# Mutational analysis of a nanobody designed against rat di-N-acetylchitobiase

Di-N-acetylchitobiase (Ctbs) from *Rattus norvegicus* is a lysosomal glycosidase involved in the breakdown of asparagine-linked glycoproteins. The site considered here is formed mainly by strands and loops, with a few helical positions, and is rich in aromatic and acidic residues.

Target sequence: EDCPCSEASLCRPIRHHRDFEVFVFDVGQKTWKSYDWSQITTVAVFGKYDSELMCYAHSKGARVVLKGDVALKDIINPTFRASWIAQKVALAKAQHMDGINIDIEQEVDCSSPEYEALTALVRETTEGFHREIEGSQVTFDVAWSPKGIDKRCYNYTGIADACDFLFVMSYDEQSQIWSECIAAANAPYNQTLTGYGDYLRMGISPRKLVMGIPWYGYDYICLNLSKDDVCAIAKVPFRGAPCSDAAGHQVPYRVIMKQVNSSVSGSQWNQDQQAPYYNYKDPTGRLHQVWYDNPRSISLKAAFVKHYGLRGIGMWNANCLDYSDDALAREQTEEMWGALRPRL

The binder is a nanobody (VHH) of 120 residues with three complementarity-determining regions (CDRs).

Starting sequence: QLQLVESGGGLVQPGGSLRLSCEASGFNFESYWMGWYRQAPGKQRELVAYITSGGDTFYADSVKGRFTISRDNAKNTVYLQMNSLRPEDTAIYYCAKDLRNSHWIPEDYWGKGTPVTVSS

All structures and effects on binding described here are computational predictions rather than measurements. Residues are numbered sequentially along each chain, without an antibody numbering scheme. Each variant is compared with the parent sequence, meaning the best design up to that point.

## H103→R

Adding H103→R to the binder should make binding weaker. Neither the starting design nor this CDR3 variant can be placed reliably on the target, so contacts cannot explain why the longer, positively charged arginine fares worse. H103 is retained.

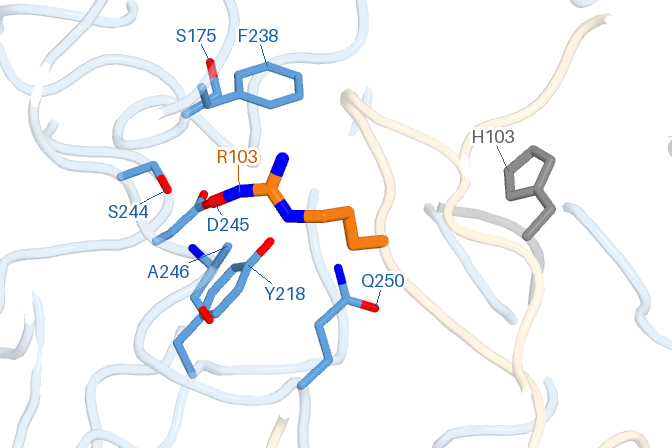
H103→R near target Y218, F238 and D245, with the old binder laid onto the new pose, the old side chain in gray, the new one in orange and target residues in blue. In every panel, a dashed line is a polar contact in that particular model; the text goes by what most predictions agree on, which may be fewer bonds.

## L99→H

Introduced into the binder, L99→H gives a predicted affinity that is roughly conserved. A polar ring replaces an aliphatic side chain in CDR3, and the binding mode is uncertain with either. The parent sequence is unchanged.

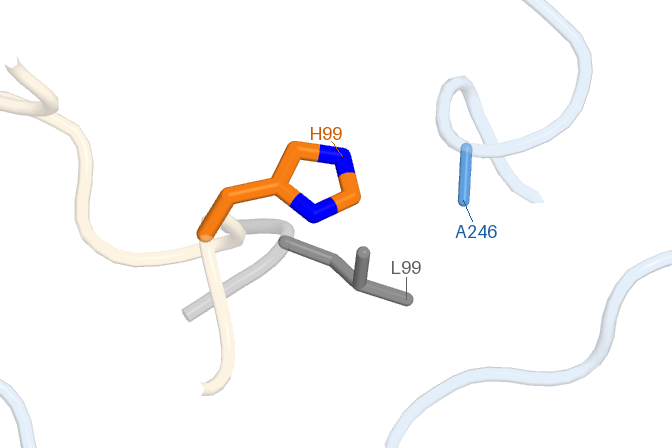
L99→H beside target A246.

## P106→Q

With P106→Q on the binder, predicted binding is down relative to the parent sequence. Proline restricts the backbone, so its removal may loosen CDR3, but neither design has a dependable pose against which to check this idea. P106 stays.

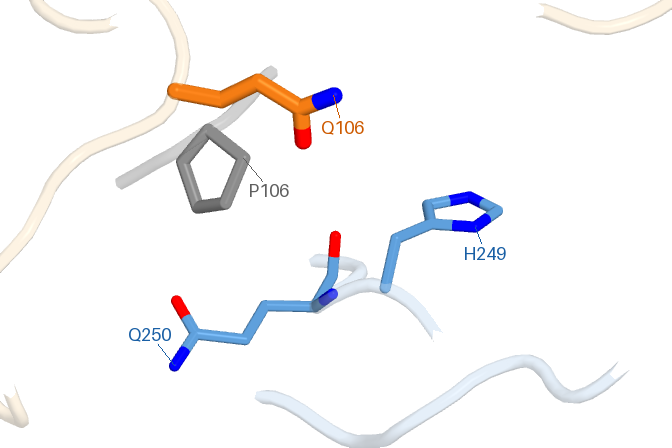
P106→Q beside target H249 and Q250.

## L99→I

The L99→I variant is kept, as it is predicted to bind the target far better. The nanobody now adopts a well-defined pose, although its I99 only grazes target F238. So marginal a contact hardly explains the gain. Unlike leucine and histidine, isoleucine branches at the β-carbon, which may bias CDR3 toward a conformation that fits the site. This variant becomes the parent sequence.

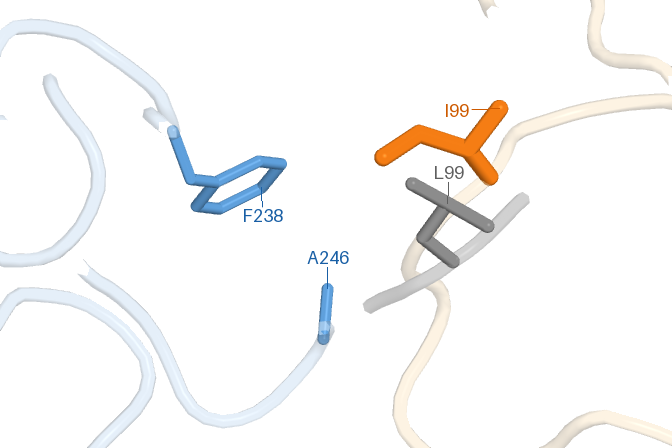
L99→I beside target F238 and A246.

## Y32→T

Adding Y32→T to the binder should make binding much weaker. In the parent sequence, Y32 of CDR1 rests against target A71 and Q106, whereas with threonine the complex has no reliable arrangement. The short side chain probably cannot fill the space that the ring occupies. Y32 is retained.

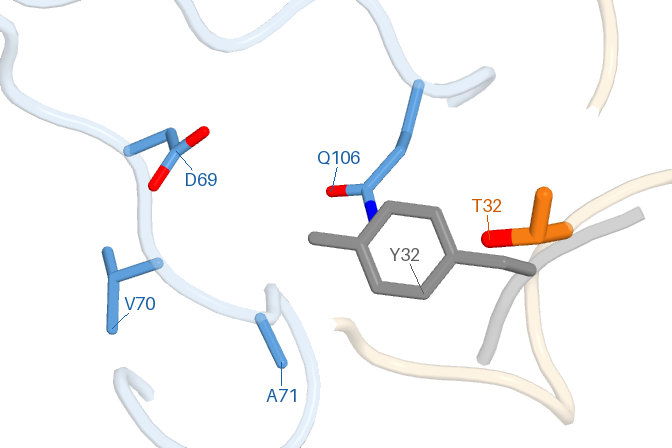
Y32→T beside target D69, V70, A71 and Q106.

## K97→A

Introduced into the binder, K97→A gives a computed affinity that is severely compromised. K97, at the base of CDR3, forms a salt bridge with target D69. Alanine has neither the charge nor the reach for this, and the whole pose becomes uncertain, suggesting that the ion pair helps orient the loop. K97 stays.

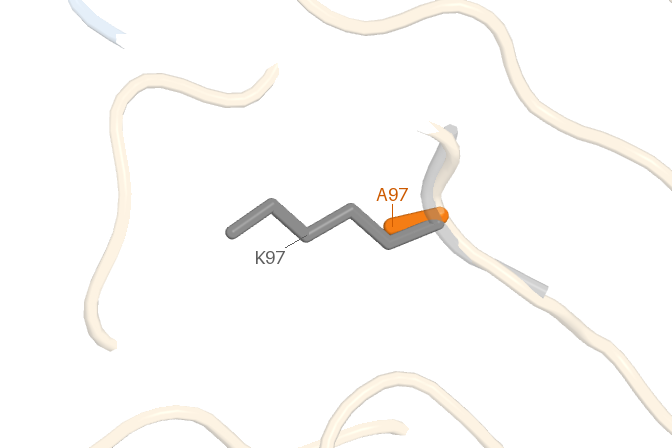
K97→A, with the old binder laid onto the new pose and no target residue close enough to be drawn.

## H103→Y

With H103→Y on the binder, predicted binding falls far below that of the parent sequence. H103 of CDR3 is nested among target F25, F46, M169, Y171 and W316, and hydrogen-bonds to target D103, D141 and Y171. The tyrosine variant has no settled binding mode. Histidine appears to suit this pocket because its compact ring can pack against aromatics while its nitrogens engage polar groups. Tyrosine, like arginine earlier, is probably too large to do the same, and H103 is kept.

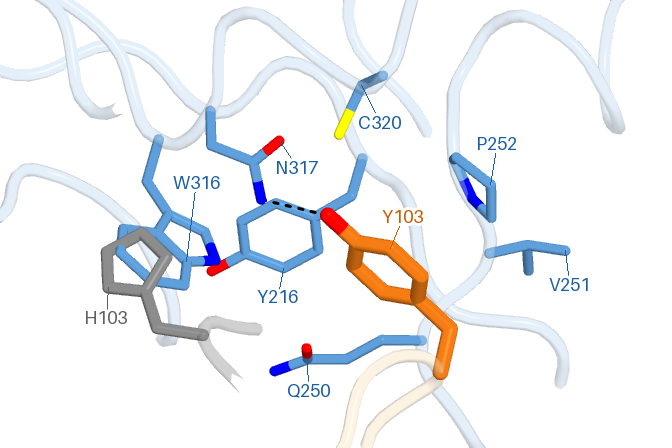
H103→Y near target Y216, Q250 and W316, with the old binder laid onto the new pose.

## F58→Y and D98→E

The variant with F58→Y and D98→E is kept, being predicted to bind better. In CDR2, Y58 lies against target V236 and P237 just as phenylalanine does. In CDR3, D98 brushes target R239, while E98 has no persistent partner. Elsewhere, binder S102 gains packing against target M169, which may reflect a small adjustment of the loop. Neither mutation can be credited alone, and both enter the parent sequence.

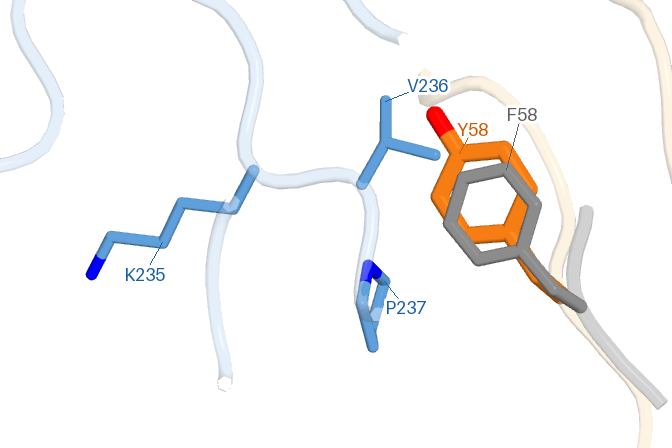
F58→Y beside target K235, V236 and P237.

## N28→S and R100→N

Adding N28→S and R100→N to the binder should leave binding about the same. In CDR1, S28 preserves the hydrogen bond to target D74 but not the packing against A71. In CDR3, R100 forms salt bridges with target D150, D172 and D245. N100 instead hydrogen-bonds to D245, staying against target F238 and A246 but leaving S175.

Binder E30 gains a salt bridge with target K73 and binder K43 meets target T284, while binder I99 and S102 lose their packing against F238 and M169, respectively. These gains and losses may offset one another. Neither mutation is carried forward.

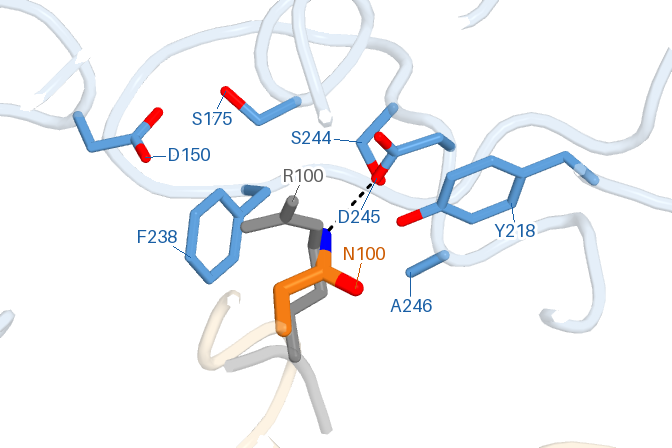
R100→N among target D150, S175, F238, D245 and A246.

## Y32→L

Introduced into the binder, Y32→L gives a predicted affinity that is greatly compromised. A pose persists, but leucine does not maintain the ring's contacts with target A71 and Q106, and binder N28 also detaches from target A71 and D74. New framework contacts, including a salt bridge from binder E46 to target R286, evidently do not compensate. Together with the threonine result, this suggests that the tyrosine ring holds CDR1 against the target. Y32 stays.

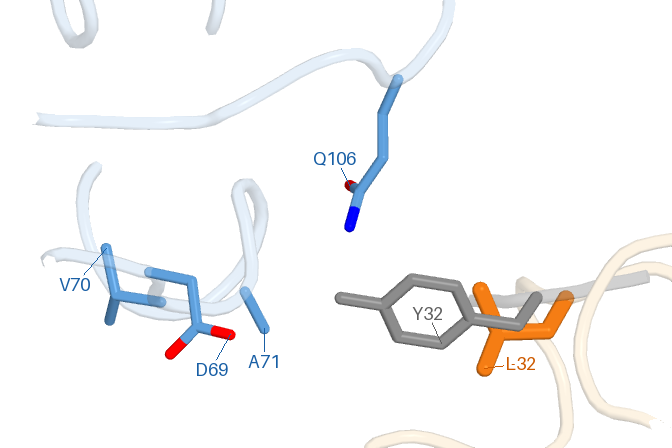
Y32→L beside target D69, V70, A71 and Q106.

## N28→A and S102→Y

With N28→A and S102→Y on the binder, modelled binding is down against the parent sequence. A28 touches target K73 instead of A71 and cannot hydrogen-bond to D74. In CDR3, Y102 keeps the backbone hydrogen bond to target E105, but trades serine's side-chain bonds to E105 and D172 for a bond to D150 and broader packing that includes R152.

Binder E30 gains a salt bridge with target K73 and binder Y32 a hydrogen bond to target Q106, whereas framework Q44 loses its hydrogen bonds to target D219 and Y280. The lost polar contacts may outweigh the additions, although the cost cannot be assigned to either mutation. Both are discarded.

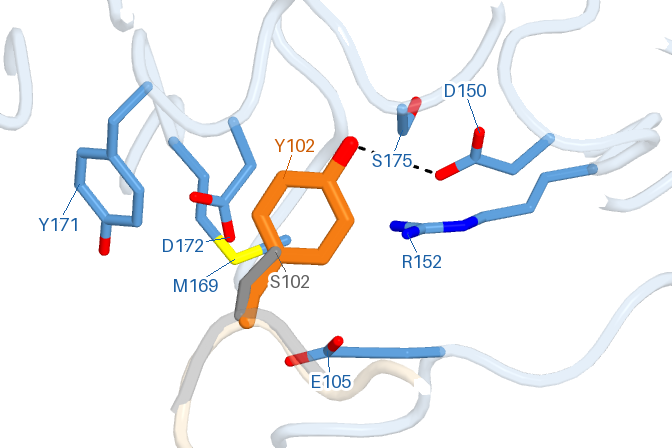
S102→Y among target E105, D150, R152, M169, Y171 and D172.

## I99→L

The I99→L variant is dropped, as it is expected to bind far worse. In the current parent sequence, I99 packs against target F238, and restoring leucine leaves the nanobody without a defined pose despite the presence of Y58 and E98. Because the two side chains are isomers, shape rather than hydrophobicity is the likely cause.

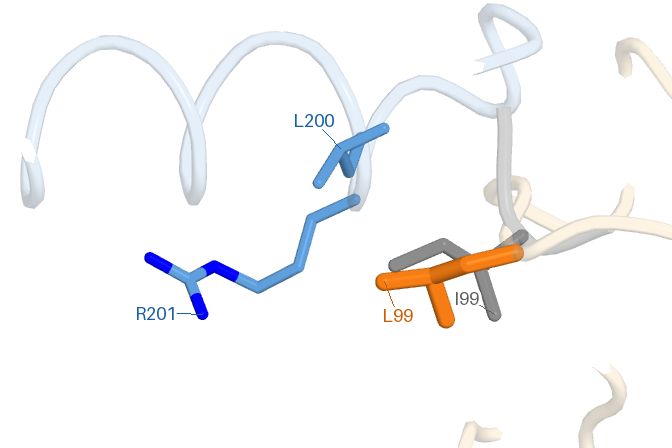
I99→L near target L200 and R201, with the old binder laid onto the new pose.

## N28→T and W33→Y

Adding N28→T and W33→Y to the binder should make binding tighter. Both lie in CDR1. T28 preserves the contact with target A71 and the hydrogen bond to D74, and also packs against D74, consistent with threonine offering a methyl group alongside its hydroxyl. The smaller ring of Y33 remains on target F238 but gives up tryptophan's contact with R239. Binder E30 gains a salt bridge with target K73, although this also appears in variants that bring no improvement. The separate contributions are unresolved, and both mutations enter the parent sequence.

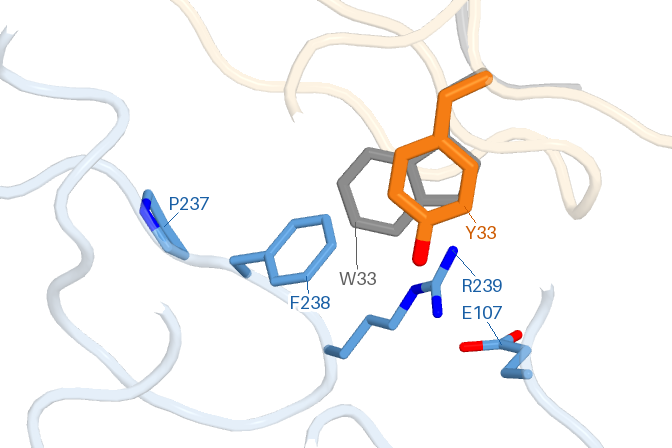
W33→Y beside target E107, P237, F238 and R239.

## R100→N and W104→A

Introduced into the binder, R100→N and W104→A give a predicted affinity that is essentially conserved. N100 replaces the salt bridges to target D150 and D245 with a hydrogen bond to D245, and keeps packing against F238 but not S175 or A246. Also in CDR3, W104 only skims target Q250 and W316, and A104 still skims W316. Several CDR1 contacts lapse, including the E30 salt bridge, while binder S31 gains a backbone hydrogen bond to target Q106. Neither large side chain appears essential, but the parent sequence is retained.

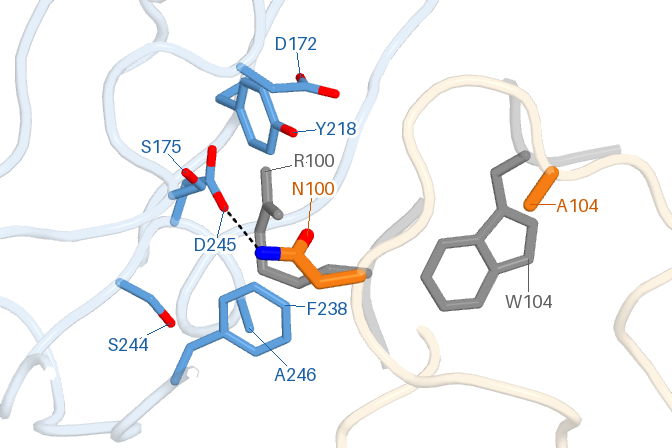
R100→N and W104→A near target D172, S175, Y218, F238 and D245.

## The resulting design and the preferences of the site

The best design carries N28→T, W33→Y, F58→Y, D98→E and L99→I. It is predicted to bind far better than the starting sequence, and its interface is modelled with confidence.

Final sequence: QLQLVESGGGLVQPGGSLRLSCEASGFTFESYYMGWYRQAPGKQRELVAYITSGGDTYYADSVKGRFTISRDNAKNTVYLQMNSLRPEDTAIYYCAKEIRNSHWIPEDYWGKGTPVTVSS

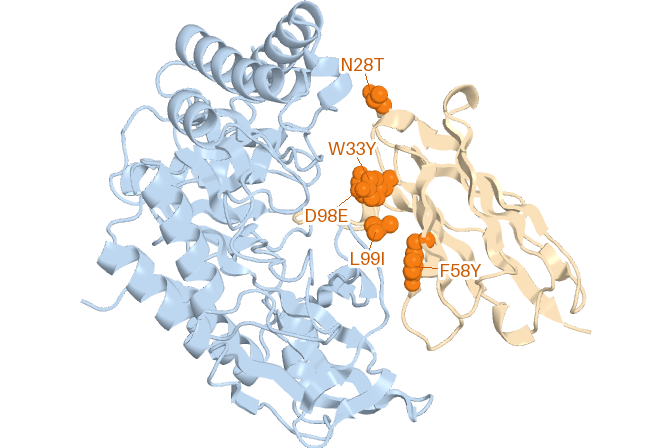
The final complex, with the target in pale blue, the binder in pale orange and the side chains that differ from the start as orange spheres.

The predictions favor an interface centered on CDR3. Its key features are a compact, hydrogen-bonding histidine at binder position 103 for the aromatic and acidic pocket, a positively charged lysine at 97 opposite target D69, and a β-branched isoleucine at 99 beside target F238. A small hydroxyl side chain at 102 suits target E105 and D172, though it is never varied alone, and proline is preferred to glutamine at 106.

Around this core, the predictions favor tyrosine at binder position 32, against target A71 and Q106. Binder T28 beside target D74, and Y33 and Y58 along the target loop from V236 to F238, are supported only by paired mutations, as is E98. Other modelled contacts are untested: binder I105 with target V27, F46 and W316, binder D108 with K67, binder Y50 with the P237 backbone, and binder Q44 with D219 and Y280.

The binder substitutions predicted to be worth avoiding are leucine or histidine at 99, tyrosine or arginine at 103, alanine at 97, threonine or leucine at 32, and the combination of A28 with Y102. Contacts alone are an incomplete guide to these preferences. The salt bridges of R100 are lost without evident cost in both combinations examined, whereas moving a methyl group at position 99 transforms predicted binding.